# Antibody replacements at the surface of a cupin domain

An aspartate on a strand, with an arginine close by, marks this site on a cupin domain-containing protein from Actinomycetes. The binder is an antibody Fv. All structures and changes in binding described here are computed predictions, unconfirmed by measurement.

Target sequence: MTHHVIRRAADATFAVPPQLPYGSTGFTRRTVVDEEDGSVHTGFGVCELTPDGAIGAHVHSYEESFHLLAGTVILDTPEGSYLLEEGDYGLLPTGVPHAWRGAGDTAARWADMLAPV

Starting design: VH: DVQLQESGPSLVKPSQTLSLTCSVTGDSITNDRWSWIRKFPGNRLEYMGYVENETFIVYNPSLKSRISITRDTSKNQYYLDLNSVTTEDTATYYCANLNKPYWGQGTLVTVSA VL: DIVLTQSPATLSVTPGNSVSLSCRASQSIRKFLHWYQQKSHESPRLLIKAATTLVSGIPSRFSGSGSGTDFTLSINSVETEDFGMYFCQQYLTINLTFGGGTKLEIK

A model of the two together, with the target as the first chain:
Amino acid sequence: MTHHVIRRAADATFAVPPQLPYGSTGFTRRTVVDEEDGSVHTGFGVCELTPDGAIGAHVHSYEESFHLLAGTVILDTPEGSYLLEEGDYGLLPTGVPHAWRGAGDTAARWADMLAPV
Amino acid sequence: DVQLQESGPSLVKPSQTLSLTCSVTGDSITNDRWSWIRKFPGNRLEYMGYVENETFIVYNPSLKSRISITRDTSKNQYYLDLNSVTTEDTATYYCANLNKPYWGQGTLVTVSA
Amino acid sequence: DIVLTQSPATLSVTPGNSVSLSCRASQSIRKFLHWYQQKSHESPRLLIKAATTLVSGIPSRFSGSGSGTDFTLSINSVETEDFGMYFCQQYLTINLTFGGGTKLEIK
């Protein structure tokens, strides 16, 4: 990337990702920055999960950092389940199995930051 | 209609491995969490664990040293193996998907010499 | 593990009367609790999901209340088909746990 990139929240749309873990429902993601914008190392997006939705169990080859922006969501790992609320944050290292479950009365929304892309 | 059907032996000797099969029709086991639950004499239910995929399998900690839950997506079946059984493992075993939910009819397995 | 304690263990009731069954969690599980009914020789049947939501097809005489650690299943005007076992189940954690059950029987 040889030029900075600015995106406005009003111009973004959430869509069902083209590839989802099996068992995923009620999940959409807005890609904010990735390799299509010329990013070499990182991706950034905003995720949304309905209260009855789920992201099926999976692993990935990148690290994922996350920060809850709104609502509540449950993160399941082999070591336990974590009920996450607005402001909570964390890191999922490469190779750590995890899944997400909707919770609460409204959709959960969180930012995720991925490296490498 | 979705159906879950347990199959396997109704009698197992102590110290052997209890092996059960859940055959699923009407839905694909590649989706969601597929569980084993057992009901003891006296009506207590115990969640044994589930398989979601080959990298995410969860076991009840009290059983973790002797339980295995696996699947074969080509047959749309998933399996329970419980090693080193004792008479205290006598129970009705259910396969289930608790998210839908779906339950099998249950199969009584007696552990007896 | 999250322990669910159900009381009473047995509840005798004359059909037409109303009853309440208790489930207490060892820690807050918010509303992540289901109620099941199991009649003799049948598989468990989901009655109430998420502590308070009546499942489609379940009679309206069943209702659920509570959050956090204390939960109640209520049956208004018990009918003869309601006798059997009732279980609560938490799903906050992936290590799911059930209560010990309450047997509802005819007085």

Numbering is sequential along each chain. Initially, that aspartate, target D76, forms a salt bridge with heavy-chain R33 and touches heavy-chain F56 and light-chain I94. Each mutant is made from the best design so far and compared with it.

## 1. Heavy-chain E52Y and F56Y, light-chain R30S

This mutant scores far below the starting design. Originally, heavy-chain E52 hydrogen-bonds to the target A57 backbone, heavy-chain F56 nestles among target A57, D76, T77, P97 and H98, and light-chain R30 pairs with target E85. The mutant cannot be placed reliably, so which interaction suffers is unknown.

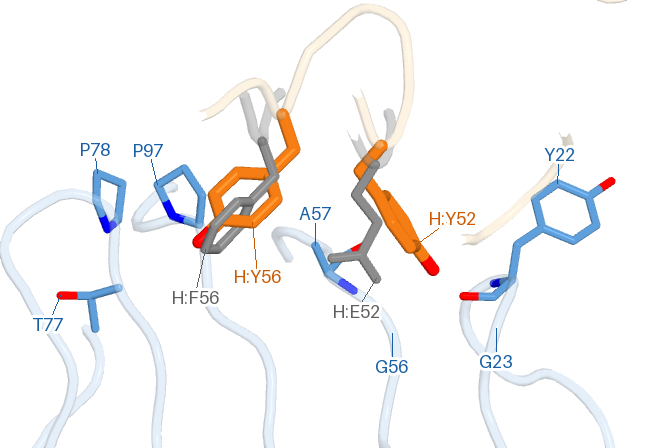
Heavy-chain F56Y and E52Y are overlaid on the earlier pose near target A57 and P97, with old side chains gray, new ones orange and target residues blue. Dashes in these pictures mark polar contacts in a single prediction; some don't hold up in repeat predictions, and the text doesn't count them.

## 2. Light-chain I94V

Valine scores above isoleucine and is carried forward. It preserves the packing against target D76 and the backbone hydrogen bond to target S81, and adds contact with target G80. Heavy-chain V58 also reaches target P78, suggesting that losing one methylene lets the surfaces settle closer.

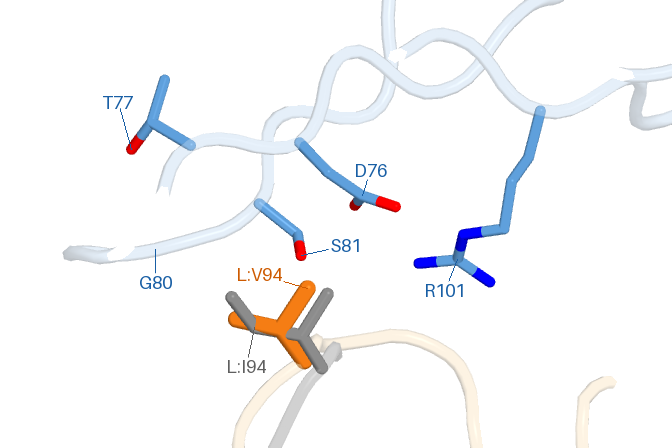
Light-chain I94V lies beside target D76, G80 and S81.

## 3. Heavy-chain F56L, light-chain F32E and T93S

Together these score far below the best design so far. They remove the broadly packed heavy-chain F56 ring, put charge where light-chain F32 meets nonpolar target I74 and A103, and trim the side chain against target S81. Lost packing is plausible, but the new geometry is uncertain.

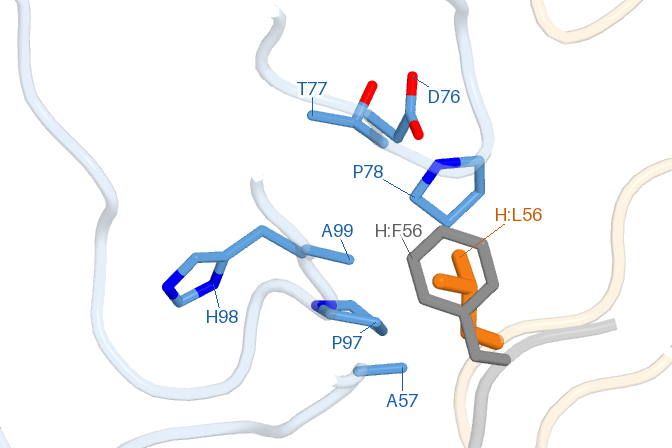
Heavy-chain F56L is shown among target A57, T77, P97 and H98.

## 4. Heavy-chain N31K, R33G and N53S

The mutant scores far below the best design so far. Heavy-chain N31 ordinarily rests on target Y22 and G23, and heavy-chain N53 bonds to the target A57 backbone. Glycine cannot keep the salt bridge to target D76, though no dependable model separates these effects.

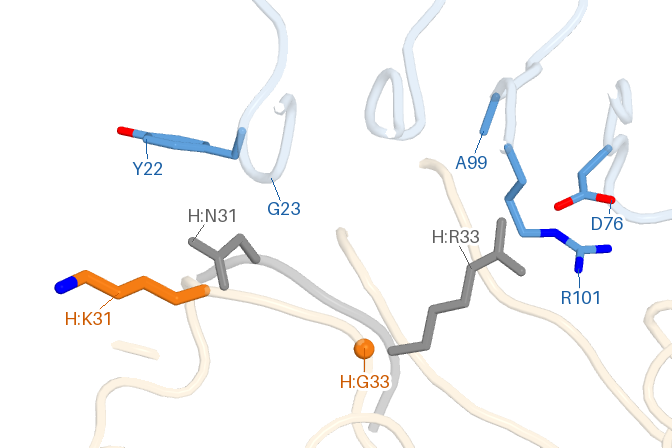
Heavy-chain N31K and R33G are superimposed on the earlier pose near target Y22 and D76.

## 5. Heavy-chain T30S, R33E and T55D

This combination scores far below the best design so far. Both threonines only graze the target, whereas glutamate replaces the partner of target D76 with a like charge. Repulsion may outweigh any attraction to nearby target R101, but the new contacts are unresolved.

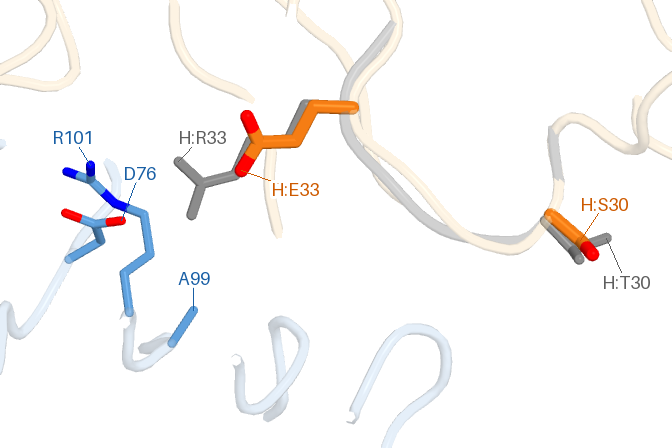
Heavy-chain R33E and T30S are laid onto the earlier pose with target D76 and R101.

## 6. Heavy-chain T30I and N31S

The pair scores above the best design so far and is retained. Isoleucine packs against target Y22, which threonine hardly reaches, while serine keeps contact with that tyrosine but gives up target G23. Heavy-chain T55 also settles onto target P97. Better nonpolar coverage of the tyrosine may explain the gain, although neither replacement is tested alone.

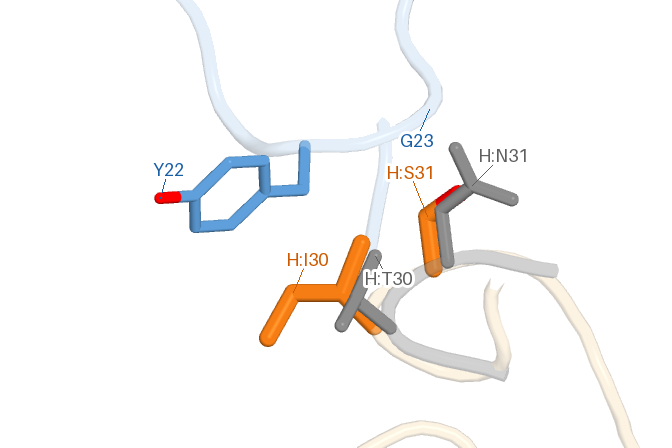
Heavy-chain N31S and T30I appear beside target Y22 and G23.

## 7. Heavy-chain R33F, light-chain Y91P and L92D

These replacements score far below the best design so far. Phenylalanine cannot form the salt bridge to target D76, and proline may distort the loop where light-chain Y91 and L92 make backbone hydrogen bonds to target R101. Without a trustworthy pose, both explanations are tentative.

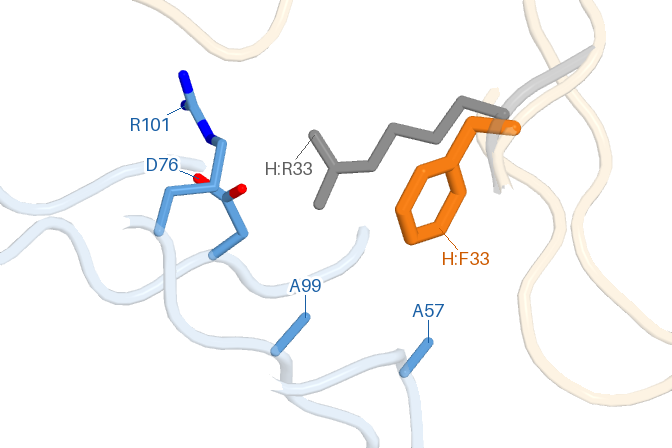
Heavy-chain R33F is overlaid on the earlier pose near target D76 and R101.

## 8. Heavy-chain I30L and E52Y, light-chain R30Y

The best design so far scores far above this mutant. Leucine still covers target Y22. Heavy-chain Y52 touches target A57, but the hydrogen bonds from heavy-chain positions 52 and 53 disappear, as does heavy-chain T55 packing against target P97. Light-chain Y30 loses the salt bridge to target E85. The bulky heavy-chain tyrosine may displace its loop.

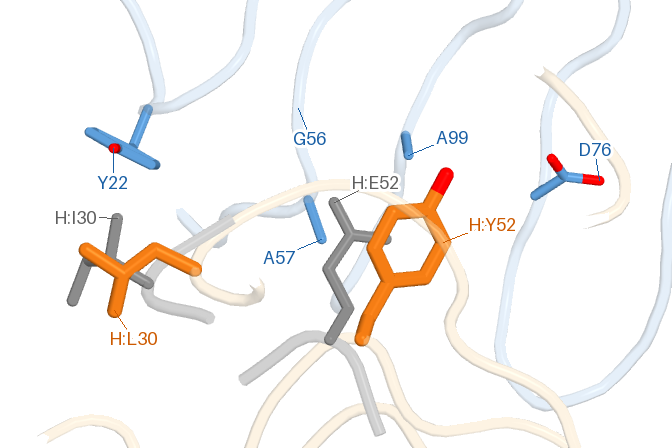
Heavy-chain E52Y and I30L are drawn with target A57 and Y22.

## 9. Heavy-chain E52V and F56M, light-chain F32L

This mutant falls far below the best design so far. Valine's side chain cannot hydrogen-bond to target A57, and the flat rings against target P97 and I74 become aliphatic chains. Hydrophobicity alone seems insufficient, although the mutant's placement is unclear.

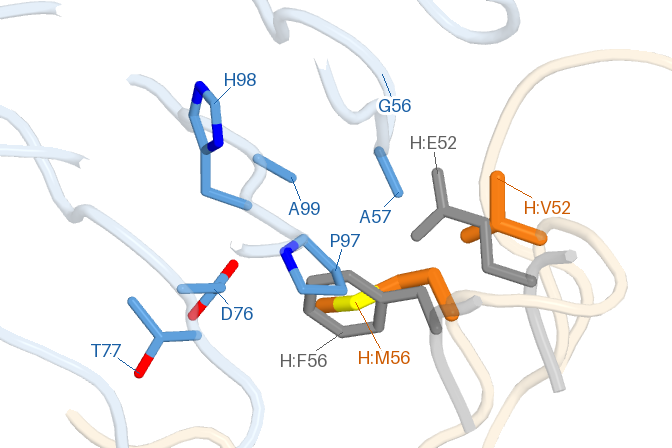
Heavy-chain F56M and E52V are shown with target A57, D76 and P97.

## 10. Light-chain V94F

Phenylalanine scores far below valine. The backbone hydrogen bond to target S81 survives, but packing against target D76 and G80 is lost, and heavy-chain T55 leaves target P97. The ring is probably too large for this spot.

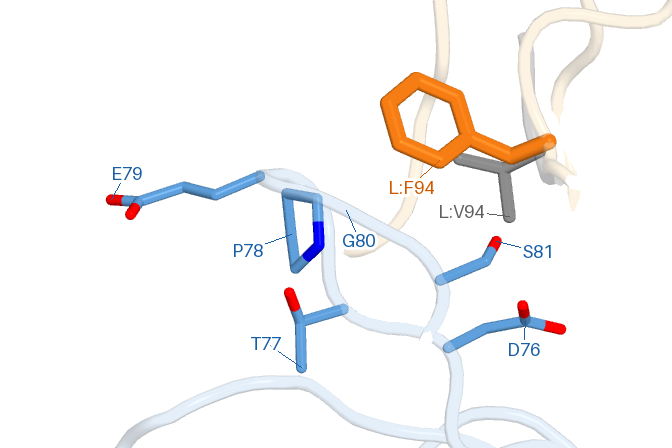
Light-chain V94F appears with target D76, G80 and S81.

## 11. Light-chain R30V, Y91D and N95F

Scoring above the best design so far, this mutant takes its place. Light-chain F95 packs against target E79, where asparagine has no lasting contact. Light-chain D91 keeps the backbone hydrogen bond to target R101 and may add charge attraction. Light-chain V30 surrenders the salt bridge to target E85 and only brushes target L83, while light-chain K31 gains a hydrogen bond to the target G104 backbone. No single replacement can be credited.

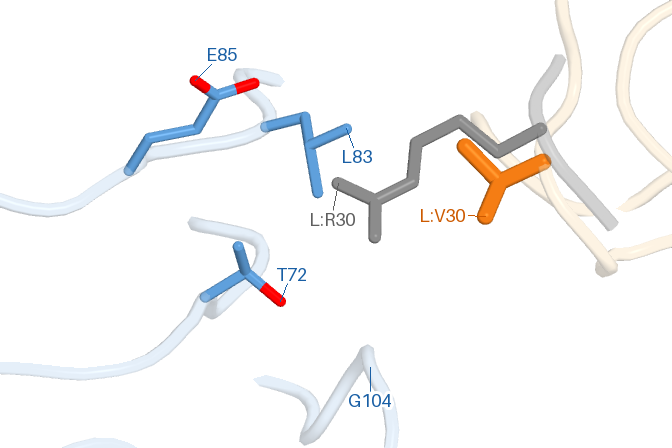
Light-chain R30V is drawn near target L83, E85 and G104.

## 12. Heavy-chain F56H, light-chain F95W

The double mutant scores far below the best design so far. Histidine retains target A57, D76 and T77 but loses target P78, P97 and H98. Tryptophan adds target G80, and heavy-chain R33 gains packing against target D76. These gains may fail to offset the smaller, more polar heavy-chain ring.

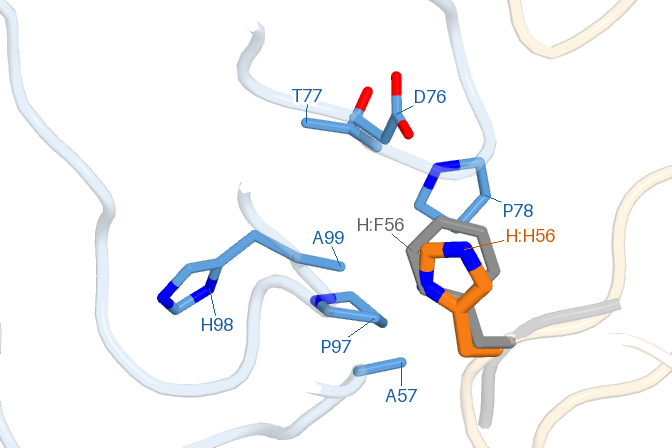
Heavy-chain F56H is shown with target D76, P78, P97 and H98.

## 13. Light-chain F32D

Aspartate scores below phenylalanine. Packing against target I74 and A103 gives way to glancing contact with target I74 and R101, and light-chain K31 loses its bond to target G104. This patch appears to favor nonpolar bulk despite the nearby arginine.

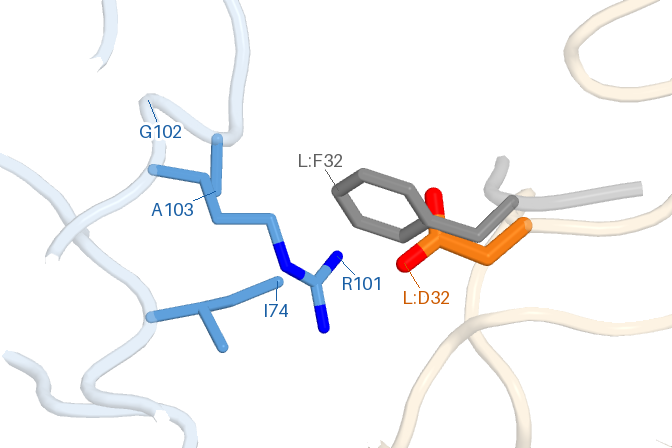
Light-chain F32D lies near target I74, R101 and A103.

## 14. Heavy-chain N53G, light-chain F95T

This pair scores below the best design so far. Neither new residue touches the target consistently, so the hydrogen bond to target A57 and the packing against target E79 both vanish. Either loss could account for the decline.

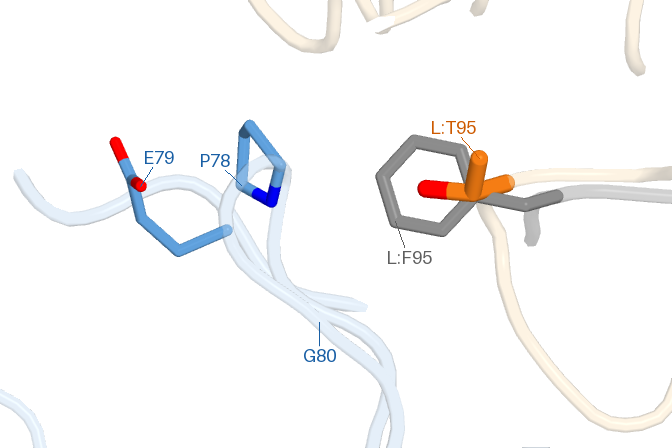
Light-chain F95T appears beside target P78, E79 and G80.

## 15. Heavy-chain S31F, light-chain V94S

With these replacements, the mutant scores far below the best design so far. Phenylalanine reaches target G23 as well as Y22. Serine adds a hydrogen bond to target S81 but stops packing against target D76 and G80, and light-chain F95 leaves target E79. The extra bond seems a poor exchange for that packing, though the new ring may contribute.

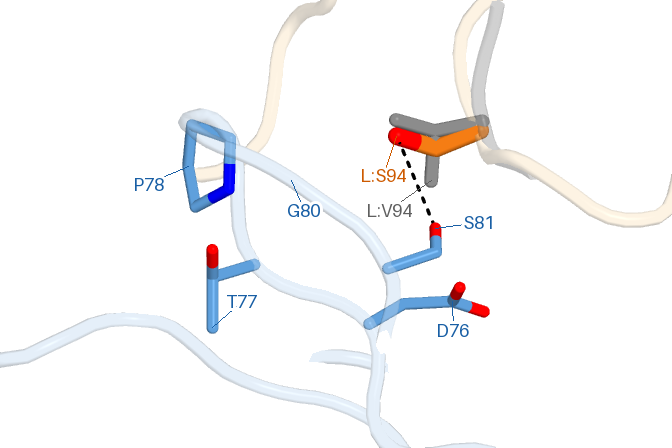
Light-chain V94S is drawn with target D76, G80 and S81.

## 16. Heavy-chain S31G, light-chain D91Y and F95H

The combination scores below the best design so far. Glycine merely skims target Y22 and G23, and histidine trades packing against target E79 for a hydrogen bond to its backbone. The restored tyrosine keeps the backbone bond to target R101, but light-chain K31 loses target G104. Reduced packing and lost charge attraction may both matter.

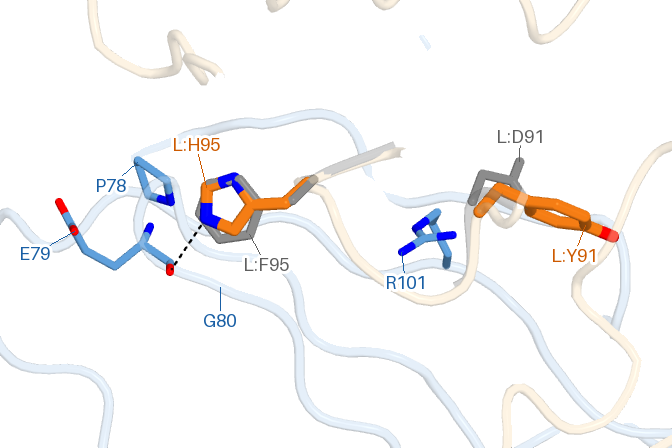
Light-chain F95H and D91Y are shown near target E79 and R101.

## The final design and what the predictions favor

Mutant 11 is the overall best, scoring far above the start with a confidently modelled interface. It carries heavy-chain T30I and N31S and light-chain R30V, Y91D, I94V and N95F.

Final design: VH: DVQLQESGPSLVKPSQTLSLTCSVTGDSIISDRWSWIRKFPGNRLEYMGYVENETFIVYNPSLKSRISITRDTSKNQYYLDLNSVTTEDTATYYCANLNKPYWGQGTLVTVSA VL: DIVLTQSPATLSVTPGNSVSLSCRASQSIVKFLHWYQQKSHESPRLLIKAATTLVSGIPSRFSGSGSGTDFTLSINSVETEDFGMYFCQQDLTVFLTFGGGTKLEIK

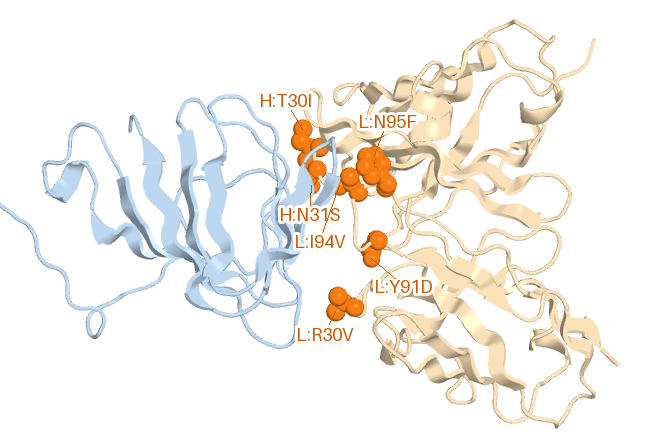
The final complex shows the target in pale blue and the binder in pale orange, with side chains that differ from the start as orange spheres.

Single replacements give the clearest guidance. The predictions favor a compact nonpolar side chain at light-chain 94, where valine outscores isoleucine and phenylalanine, and a hydrophobic ring over an acid at light-chain 32, facing target I74 and A103.

Combined replacements suggest keeping heavy-chain R33 opposite target D76, heavy-chain E52 and N53 as polar partners for the target A57 backbone, and heavy-chain F56 across the patch around target P78 and P97. They also support nonpolar packing from heavy-chain I30 onto target Y22 and from light-chain F95 onto target E79, with the backbone of light-chain D91 and L92 bonded to target R101. The salt bridge to target E85 appears dispensable.

The predictions disfavor bulk at light-chain 94 and negative charge at light-chain 32. More tentatively, they argue against tyrosine at heavy-chain 52, an acid facing target D76, and exchanging close packing for an extra hydrogen bond.